Q: The target is the pentacotripeptide-repeat region of a PRORP domain-containing protein from commelinids: MEKAGQEVDVHTYGVLVRALCMEGNMKDARKLFHSMGEKGVKPSNVIYDMMIYGYGRERSSYKALKLIMEMRQKNLVPNSASYGLTIRVLCKDDKCQEAEALLDDMVRAGLQTSESICQALLDAKARLRGSTDVSFV

The starting nanobody, numbered sequentially along its chain, is: EVQLVESGGGLVQAGGSLRLSCAASGSGSLGFFMRWYRQAPGKQRELVASITSSGNTNYVDSVKGRFTISRDNAENTLYLQMNSLKPEDTAVYYCWDLKLYGDSGSYWGQGTQVTVSS

Here is the predicted structure of the unmutated complex.
């Protein structure tokens, strides 16, 4: 990243954000992502999808969801992998209502849903029923 | 027990229209996410259209602008309005329901035959 007398473009932010997300350093990735906004550099779809991937990998389901909601408010559409990862992590966190709403948004955005996303929702519902059934304890 | 029963299929000339229905019976209301599929002779079953409980829809390109998926939650019925039918639309049409509450699971109907003659 160049310092004195030169603006950092969205491509350079993308390379740096990608590197931080790939190594799992989401603290620094988030700081860099927020600094884009302070510098007036609009994040691209690629940068958003990288951040969502990083949050999904660390199981920060609500942070990933928040970024998808932010993208949609800005009329950007996450890729299918971002939706799928976030839905699956929400399901693993027993946030089934949020996962259902996100699948609904995925359909509204014109994206096809995979059978694996549907199965993740079913698996989460099965876990929740098993978890609330005290007859086995 | 959840059962899905398709109806409204039949023989129609090319350019004609049909309206398919899929009624949920037993203890079931329509599920969270529903689809129509079709299977032509000697071919694999393919997706046609999808609809969520909030009414958001999606279509495959080959039917877009000709077919309309809709649901009536009060009547527990899924519909497929098929306009401008072509011989290549000839297939058995199946409804599919993803239920997340009550008797959760994915459920298939038995199918209804649609035949489009030239």
């Amino acid at each position: 990243m160049e310092k004195a007398g030169q603006e950092v473009d969205v491509h350079t932010y993308g390379v740096l954000v990608r590197a931080l997300c790939m190594e799992g350093n989401m603290k620094d990735a988030r700081k860099l992502f927020h600094s884009m906004g302070e510098k007036g550099v609009k994040p691209s779809n690629v940068i958003y999808d990288m951040m969502i991937y990083g949050y999904g990998r660390e199981r920060s389901s609500y942070k990933a969801l928040k970024l998808i909601m932010e993208m949609r408010q800005k009329n950007l559409v996450p890729n299918s992998a971002s939706y799928g990862l976030t839905i699956r992590v929400l399901c693993k966190d027993d946030k089934c209502q949020e996962a259902e709403a996100l699948l609904d948004d995925m359909v509204r955005a014109g994206l096809q849903t995979s059978e694996s996303i549907c199965q993740a929702l079913l698996d989460a519902k099965a876990r929740l029923r098993g978890s609330t059934d005290v007859s086995f304890v | 027990e959840v059962q899905l029963v398709e109806s409204g299929g039949g023989l129609v000339q090319a350019g004609g229209s049909l309206r398919l229905s899929c009624a949920a019976s037993g203890s079931g209301s329509l599920g969270f996410f529903m689809r129509w599929y079709r299977q032509a002779p000697g071919k694999q079953r393919e997706l046609v259209a999808s609809i969520t409980s909030s009414g958001n829809t999606n279509y495959v390109d080959s039917v877009k602008g000709r077919f309309t998926i809709s649901r009536d939650n009060a009547e527990n019925t899924l519909y497929l309005q098929m306009n401008s039918l072509k011989p290549e639309d000839t297939a058995v049409y199946y409804c599919w329901d993803l239920k997340l509450y009550g008797d959760s699971g994915s459920y298939w109907g038995q199918g209804t035959q649609v035949t489009v003659s030239s």

A: All structures here are predictions, and computation rather than measurement decides whether a mutation strengthens, weakens or maintains binding.

Q: What does the first step, Gly105Ile in the nanobody's CDR3, do?

A: It gives a large predicted loss, so the starting design remains the template. Gly105 only grazes target Leu122, and the mutant has no reliable placement on the target. A branched side chain may not fit here, or the loop may need glycine's flexibility.

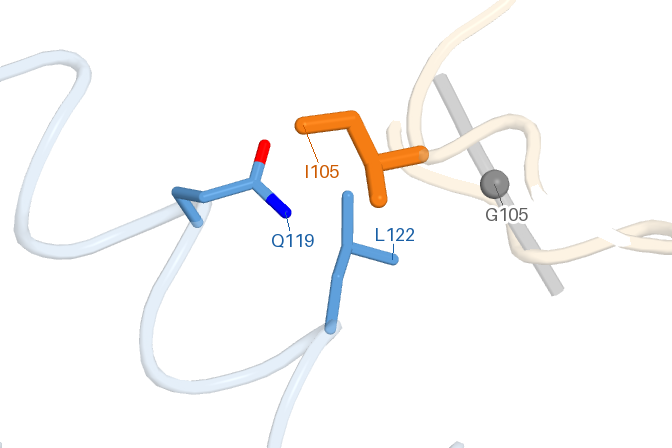
Gly105Ile overlaid on the template near target Gln119 and Leu122, with old side chains gray, new ones orange and target residues blue. In every panel, a dashed line is a polar contact in that particular model; only those that persist from model to model count as bonds in the text.

Q: What about Phe33Leu in CDR1 with Asp103Ser in CDR3?

A: Computed binding falls sharply, and both are dropped. Phe33 rests against target Leu103, Val107, Thr113 and Cys118, while binder Asp103 has no lasting contact. Leucine could cover less of that largely hydrophobic patch, but with no dependable model of the pair, neither mutation can be singled out.

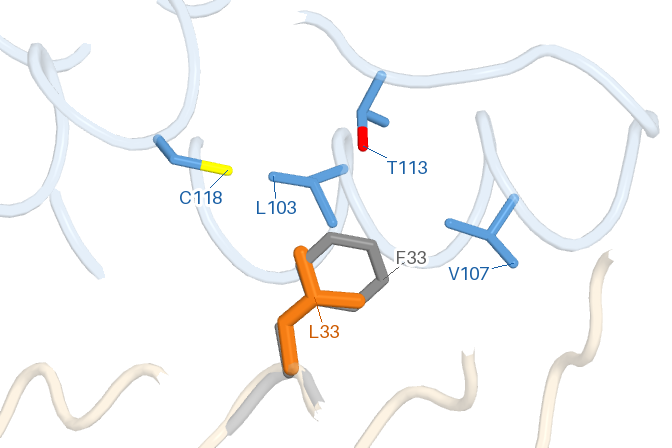
Phe33Leu overlaid on the template among target Leu103, Val107, Thr113 and Cys118.

Q: And Gly102Ala in CDR3?

A: The predicted loss is large. Gly102 merely brushes target Arg129, yet adding a methyl group leaves the complex uncertain. The contacts don't explain this; perhaps the loop takes a backbone shape that favors glycine.

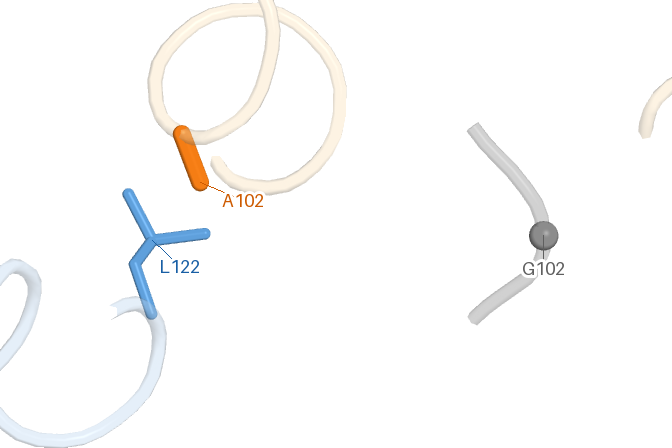
Gly102Ala overlaid on the template near target Leu122.

Q: How does Asn56Lys in CDR2 fare?

A: Computed binding goes down steeply, with no convincing arrangement of the chains. Asn56 hydrogen-bonds to target Asp104 and lies against target Arg108. Lysine might seem to suit the aspartate, but it is probably too long for that bond and brings positive charge near the arginine.

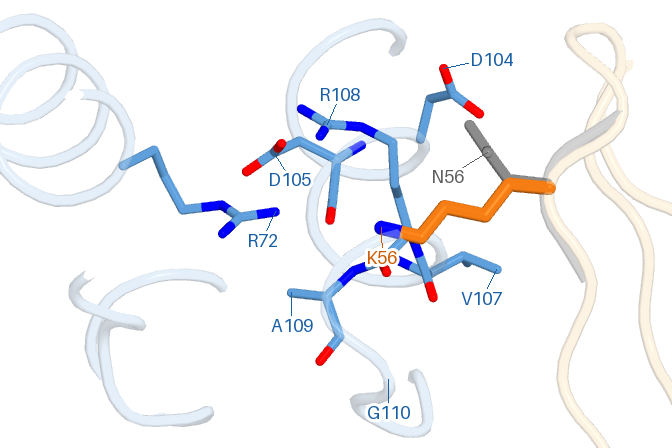
Asn56Lys overlaid on the template beside target Asp104, Val107 and Arg108.

Q: Next is Phe33Ile with Lys99Phe in CDR3. What happens?

A: The pair brings a large predicted loss and no trustworthy complex. Isoleucine removes the ring that covers target Leu103 and Val107, while phenylalanine replaces a charged residue that hardly reaches target Leu122. Either could be responsible.

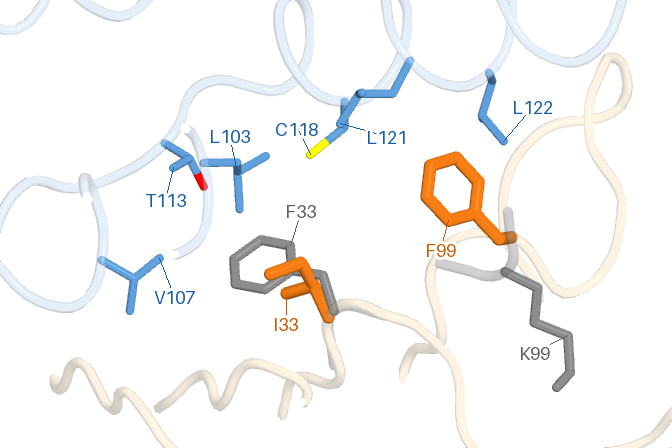
Phe33Ile and Lys99Phe overlaid on the template near target Leu103, Val107, Cys118 and Leu122.

Q: What comes of Asn56Asp with Ser106Gly in CDR3?

A: Computed binding drops far below the template's, and the docking is unresolved. Aspartate cannot donate asparagine's hydrogen bond to target Asp104 and would likely repel it. Ser106 only skims target Leu122, but glycine could loosen the loop, so the cause stays open.

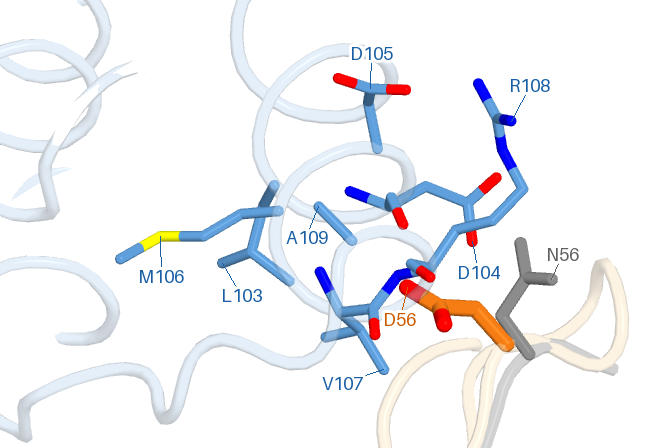
Asn56Asp overlaid on the template beside target Asp104, Val107 and Arg108.

Q: And Leu100Phe with Ser106Phe, both in CDR3?

A: A large loss is predicted. Binder Leu100 nestles against target Glu100, Leu121 and Lys125, whereas Ser106 sits at the fringe. Two new rings may crowd this helical surface, though there is no reliable structure to show it.

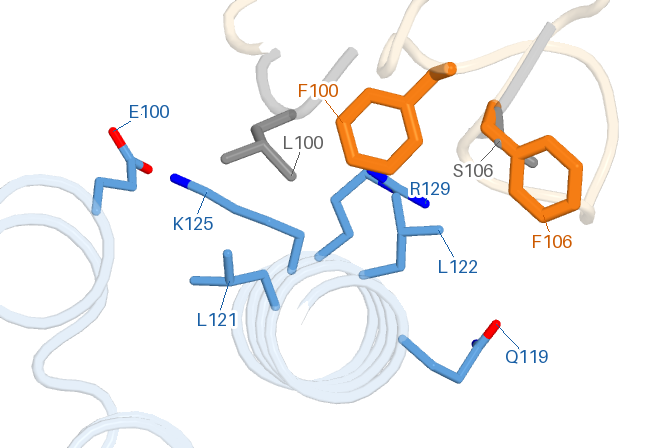
Leu100Phe and Ser106Phe overlaid on the template near target Glu100, Leu121, Leu122 and Lys125.

Q: What does Ser104Pro do in CDR3?

A: It yields a predicted gain and becomes the template. Serine's hydrogen bond to target Arg129 gives way to light contact with target Leu122 and Arg129. Those contacts hardly explain the gain; proline may instead steady the loop in a suitable shape.

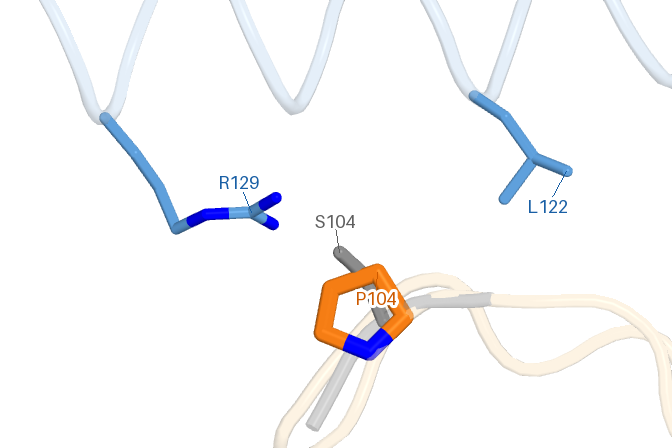
Ser104Pro beside target Leu122 and Arg129.

Q: With proline in place, how does Gly105Leu fare?

A: Computed binding goes down heavily. Glycine's faint contact with target Leu122 is replaced by no well-defined complex at all. As with isoleucine, limited room or backbone strain may outweigh any hydrophobic benefit.

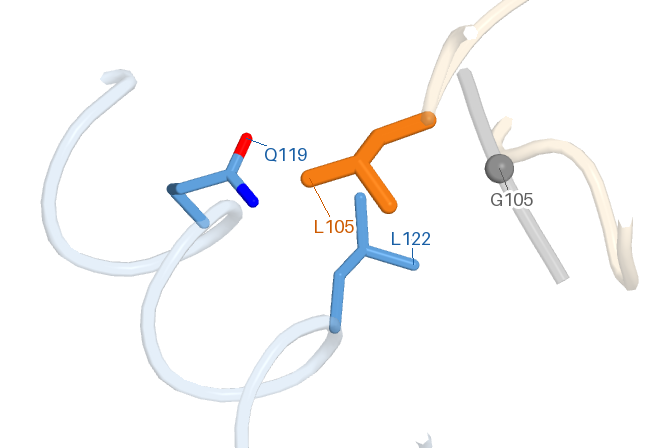
Gly105Leu overlaid on the template near target Gln119 and Leu122.

Q: What about Phe32Tyr in CDR1 with Gly105Asp?

A: The result is a large predicted loss, with the nanobody's position uncertain. Phe32 leans on target Glu100 and Leu103, where an added hydroxyl might fit poorly. However, losing Gly105 has been costly on its own, so tyrosine cannot be judged from this pair.

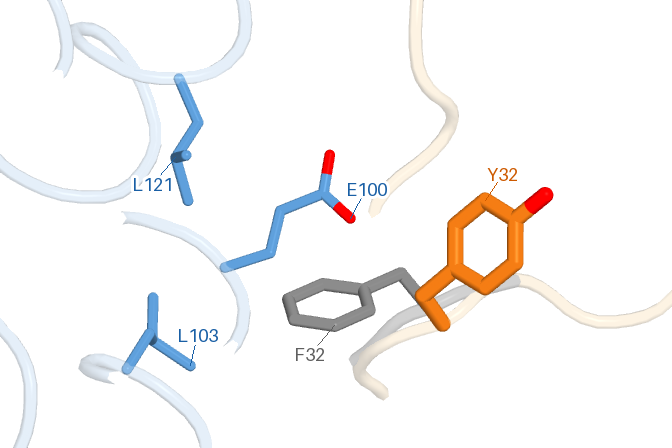
Phe32Tyr overlaid on the template beside target Glu100, Leu103 and Leu121.

Q: And Asn58Tyr in CDR2?

A: Computed binding is about unchanged, and the template keeps asparagine. Asn58 hydrogen-bonds to the backbone of target Gly110 and Leu111, while tyrosine lies against those residues and Gln112. Broader packing appears to make up for the lost bonds.

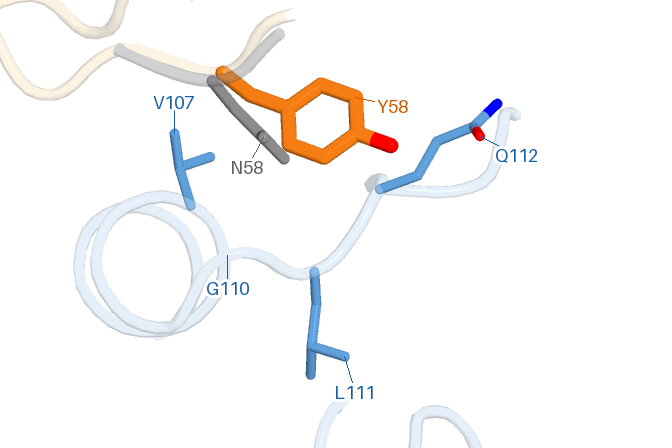
Asn58Tyr beside target Val107, Gly110, Leu111 and Gln112.

Q: How does Asn58Asp compare?

A: It produces a large predicted loss and no credible binding arrangement. Aspartate has asparagine's size but cannot donate hydrogen bonds to the target loop's backbone. It probably puts negative charge near carbonyl oxygens without offering tyrosine's packing.

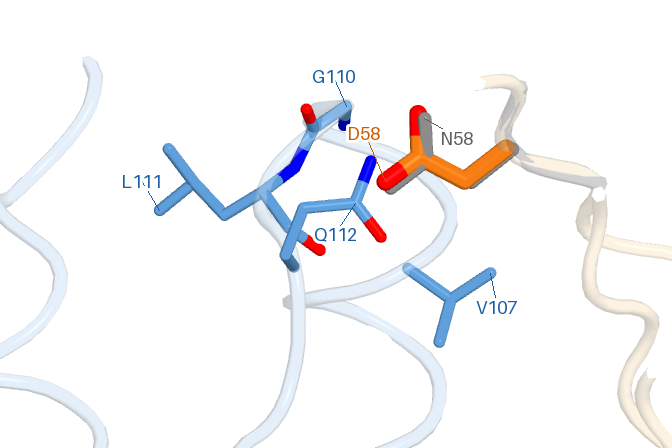
Asn58Asp overlaid on the template beside target Val107, Gly110, Leu111 and Gln112.

Q: What happens when Phe33Leu is paired with Asn58Val?

A: Computed binding goes up, and both enter the template. Valine trades the backbone hydrogen bonds for packing against target Val107, Gly110 and Gln112, while Leu33 only lightly meets target Leu103, Thr113 and Cys118. Valine's hydrophobic fit is a plausible source of the gain, but neither mutation appears alone. The Phe33 ring is evidently dispensable in this setting.

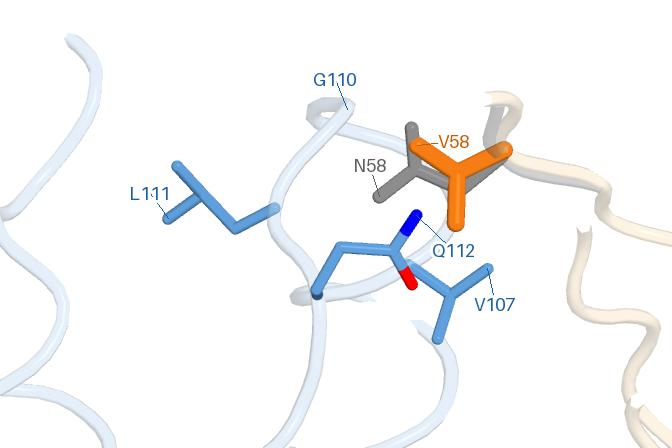
Asn58Val beside target Val107, Gly110, Leu111 and Gln112.

Q: What about Arg35Lys in CDR1 with Tyr101Ala in CDR3?

A: The predicted loss is large, and the complex is poorly determined. Arg35 hydrogen-bonds to both the backbone and side chain of target Thr113, and binder Tyr101 bonds to and rests on target Glu100. Disturbing both sites at once may be too much.

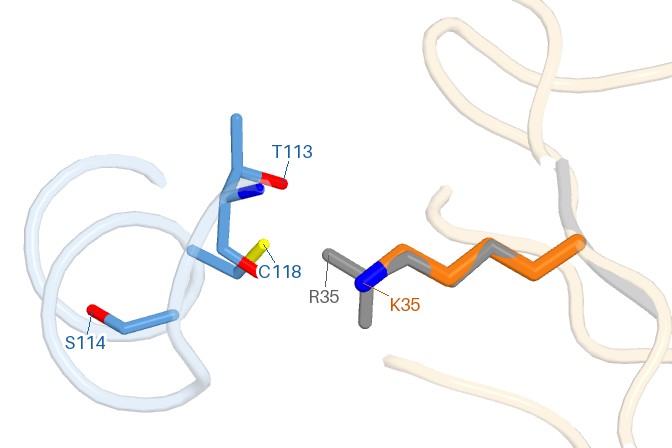
Arg35Lys overlaid on the template near target Thr113, Ser114 and Cys118.

Q: And Arg35Lys alone?

A: Computed binding falls a long way. Lysine keeps the bond to target Thr113's side chain but loses the one to its backbone. The nanobody shifts, and binder Ser54 loses its hydrogen bond to target Asp104. In this template, arginine's longer, forked end seems to hold the alignment.

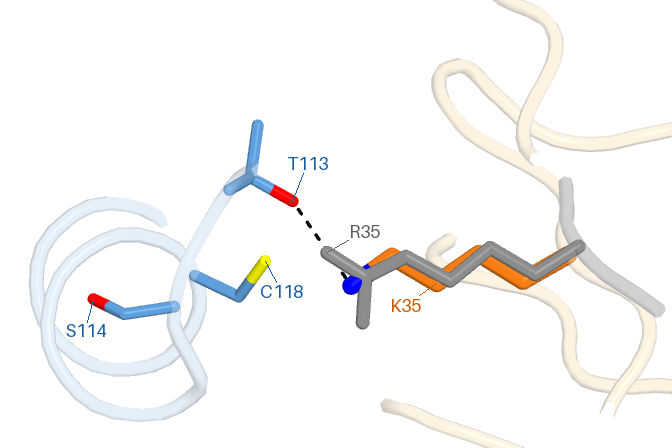
Arg35Lys beside target Thr113, Ser114 and Cys118.

Q: What does Ser54Arg in CDR2 do together with Tyr101Ala?

A: Computed binding holds roughly level, so the template stays. Arginine lies against target Asp104 in place of serine's hydrogen bond, with a complementary charge. Alanine gives up tyrosine's hold on target Glu100, while the backbone of binder Gly102 gains a hydrogen bond to target Arg129. These effects may cancel.

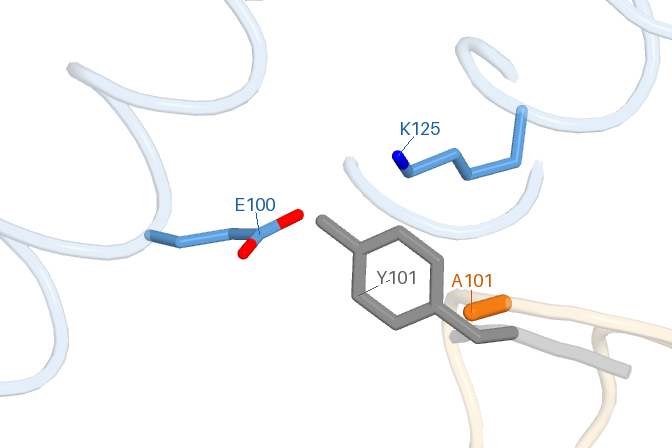
Tyr101Ala near target Glu100 and Lys125.

Q: And Arg35Lys combined with Ser54Arg?

A: This is a predicted gain, and both are carried forward. Lys35 now bonds to the backbone and side chain of target Thr113, and Arg54 rests against target Asp104. Since Arg35Lys alone is harmful in the same template, Ser54Arg makes the difference, perhaps by holding the nanobody where lysine can make both bonds. Whether lysine itself adds anything is unknown.

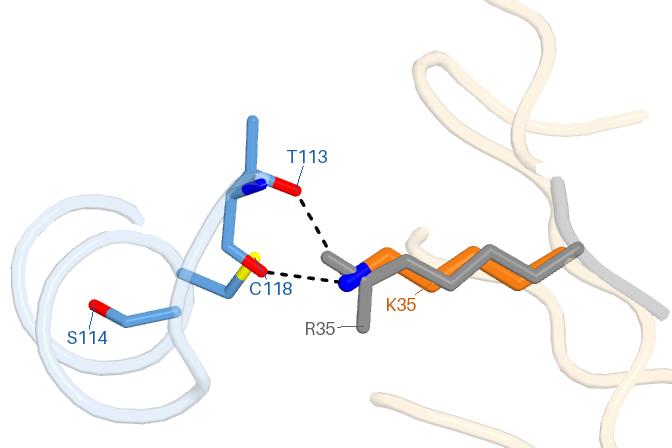
Arg35Lys next to target Thr113, Ser114 and Cys118.

Q: What comes of Arg54Gly with Leu98Phe in CDR3?

A: Computed binding goes down sharply, no reliable complex emerges, and neither is kept. Glycine removes the side chain facing target Asp104, on which Lys35 may depend. Phenylalanine could also overfill Leu98's place against target Cys118 and Leu122. The two effects cannot be separated.

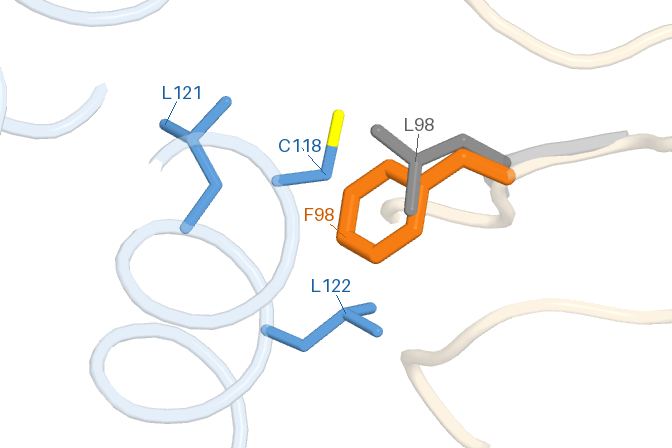
Leu98Phe overlaid on the template beside target Cys118, Leu121 and Leu122.

Q: Which design is best overall?

A: The one carrying Phe33Leu, Arg35Lys, Ser54Arg, Asn58Val and Ser104Pro, with a confidently modelled interface and a large predicted gain over the start: EVQLVESGGGLVQAGGSLRLSCAASGSGSLGFLMKWYRQAPGKQRELVASITSRGNTVYVDSVKGRFTISRDNAENTLYLQMNSLKPEDTAVYYCWDLKLYGDPGSYWGQGTQVTVSS

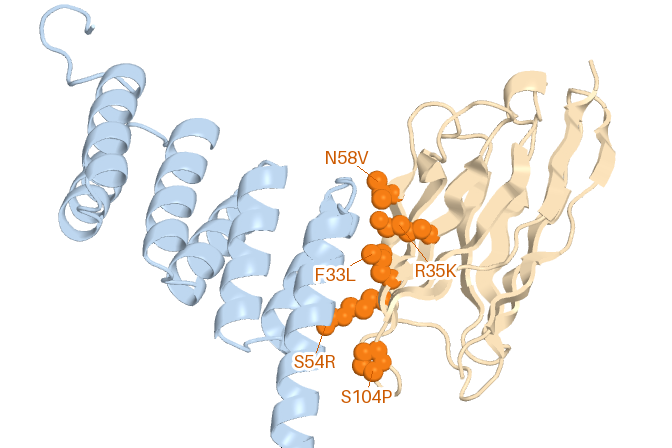
The final complex, with the target pale blue, the nanobody pale orange and side chains that differ from the start as orange spheres.

Q: What does this target want from a binder?

A: The predictions favor hydrophobic side chains along its helices: binder Phe32 against target Glu100 and Leu103, Trp96 and Leu98 against target Cys118, and Leu100 against target Leu121. Binder Tyr101 adds hydrogen bonds to target Glu100 and Lys125, though its removal is tolerated alongside Ser54Arg. Proline suits binder position 104, which ends up against target Lys125 and Arg129.

Around target Asp104, they favor neutral hydrogen-bond donors at binder Thr52 and Asn56, with arginine at 54. Target Thr113 calls for a donor at binder position 35 that reaches both its backbone and side chain: arginine, or lysine when Arg54 is present. The target loop from Gly110 to Gln112 accepts uncharged residues at binder position 58, with valine, paired with Leu33, faring best. Binder Leu47 and the Tyr59 backbone also engage target Gln112.

The predictions argue against replacing binder Gly102 or Gly105, against lysine at 56 or aspartate at 58 and, less certainly because they come only in pairs, against aspartate at 56 and phenylalanine at 98, 99, 100 or 106.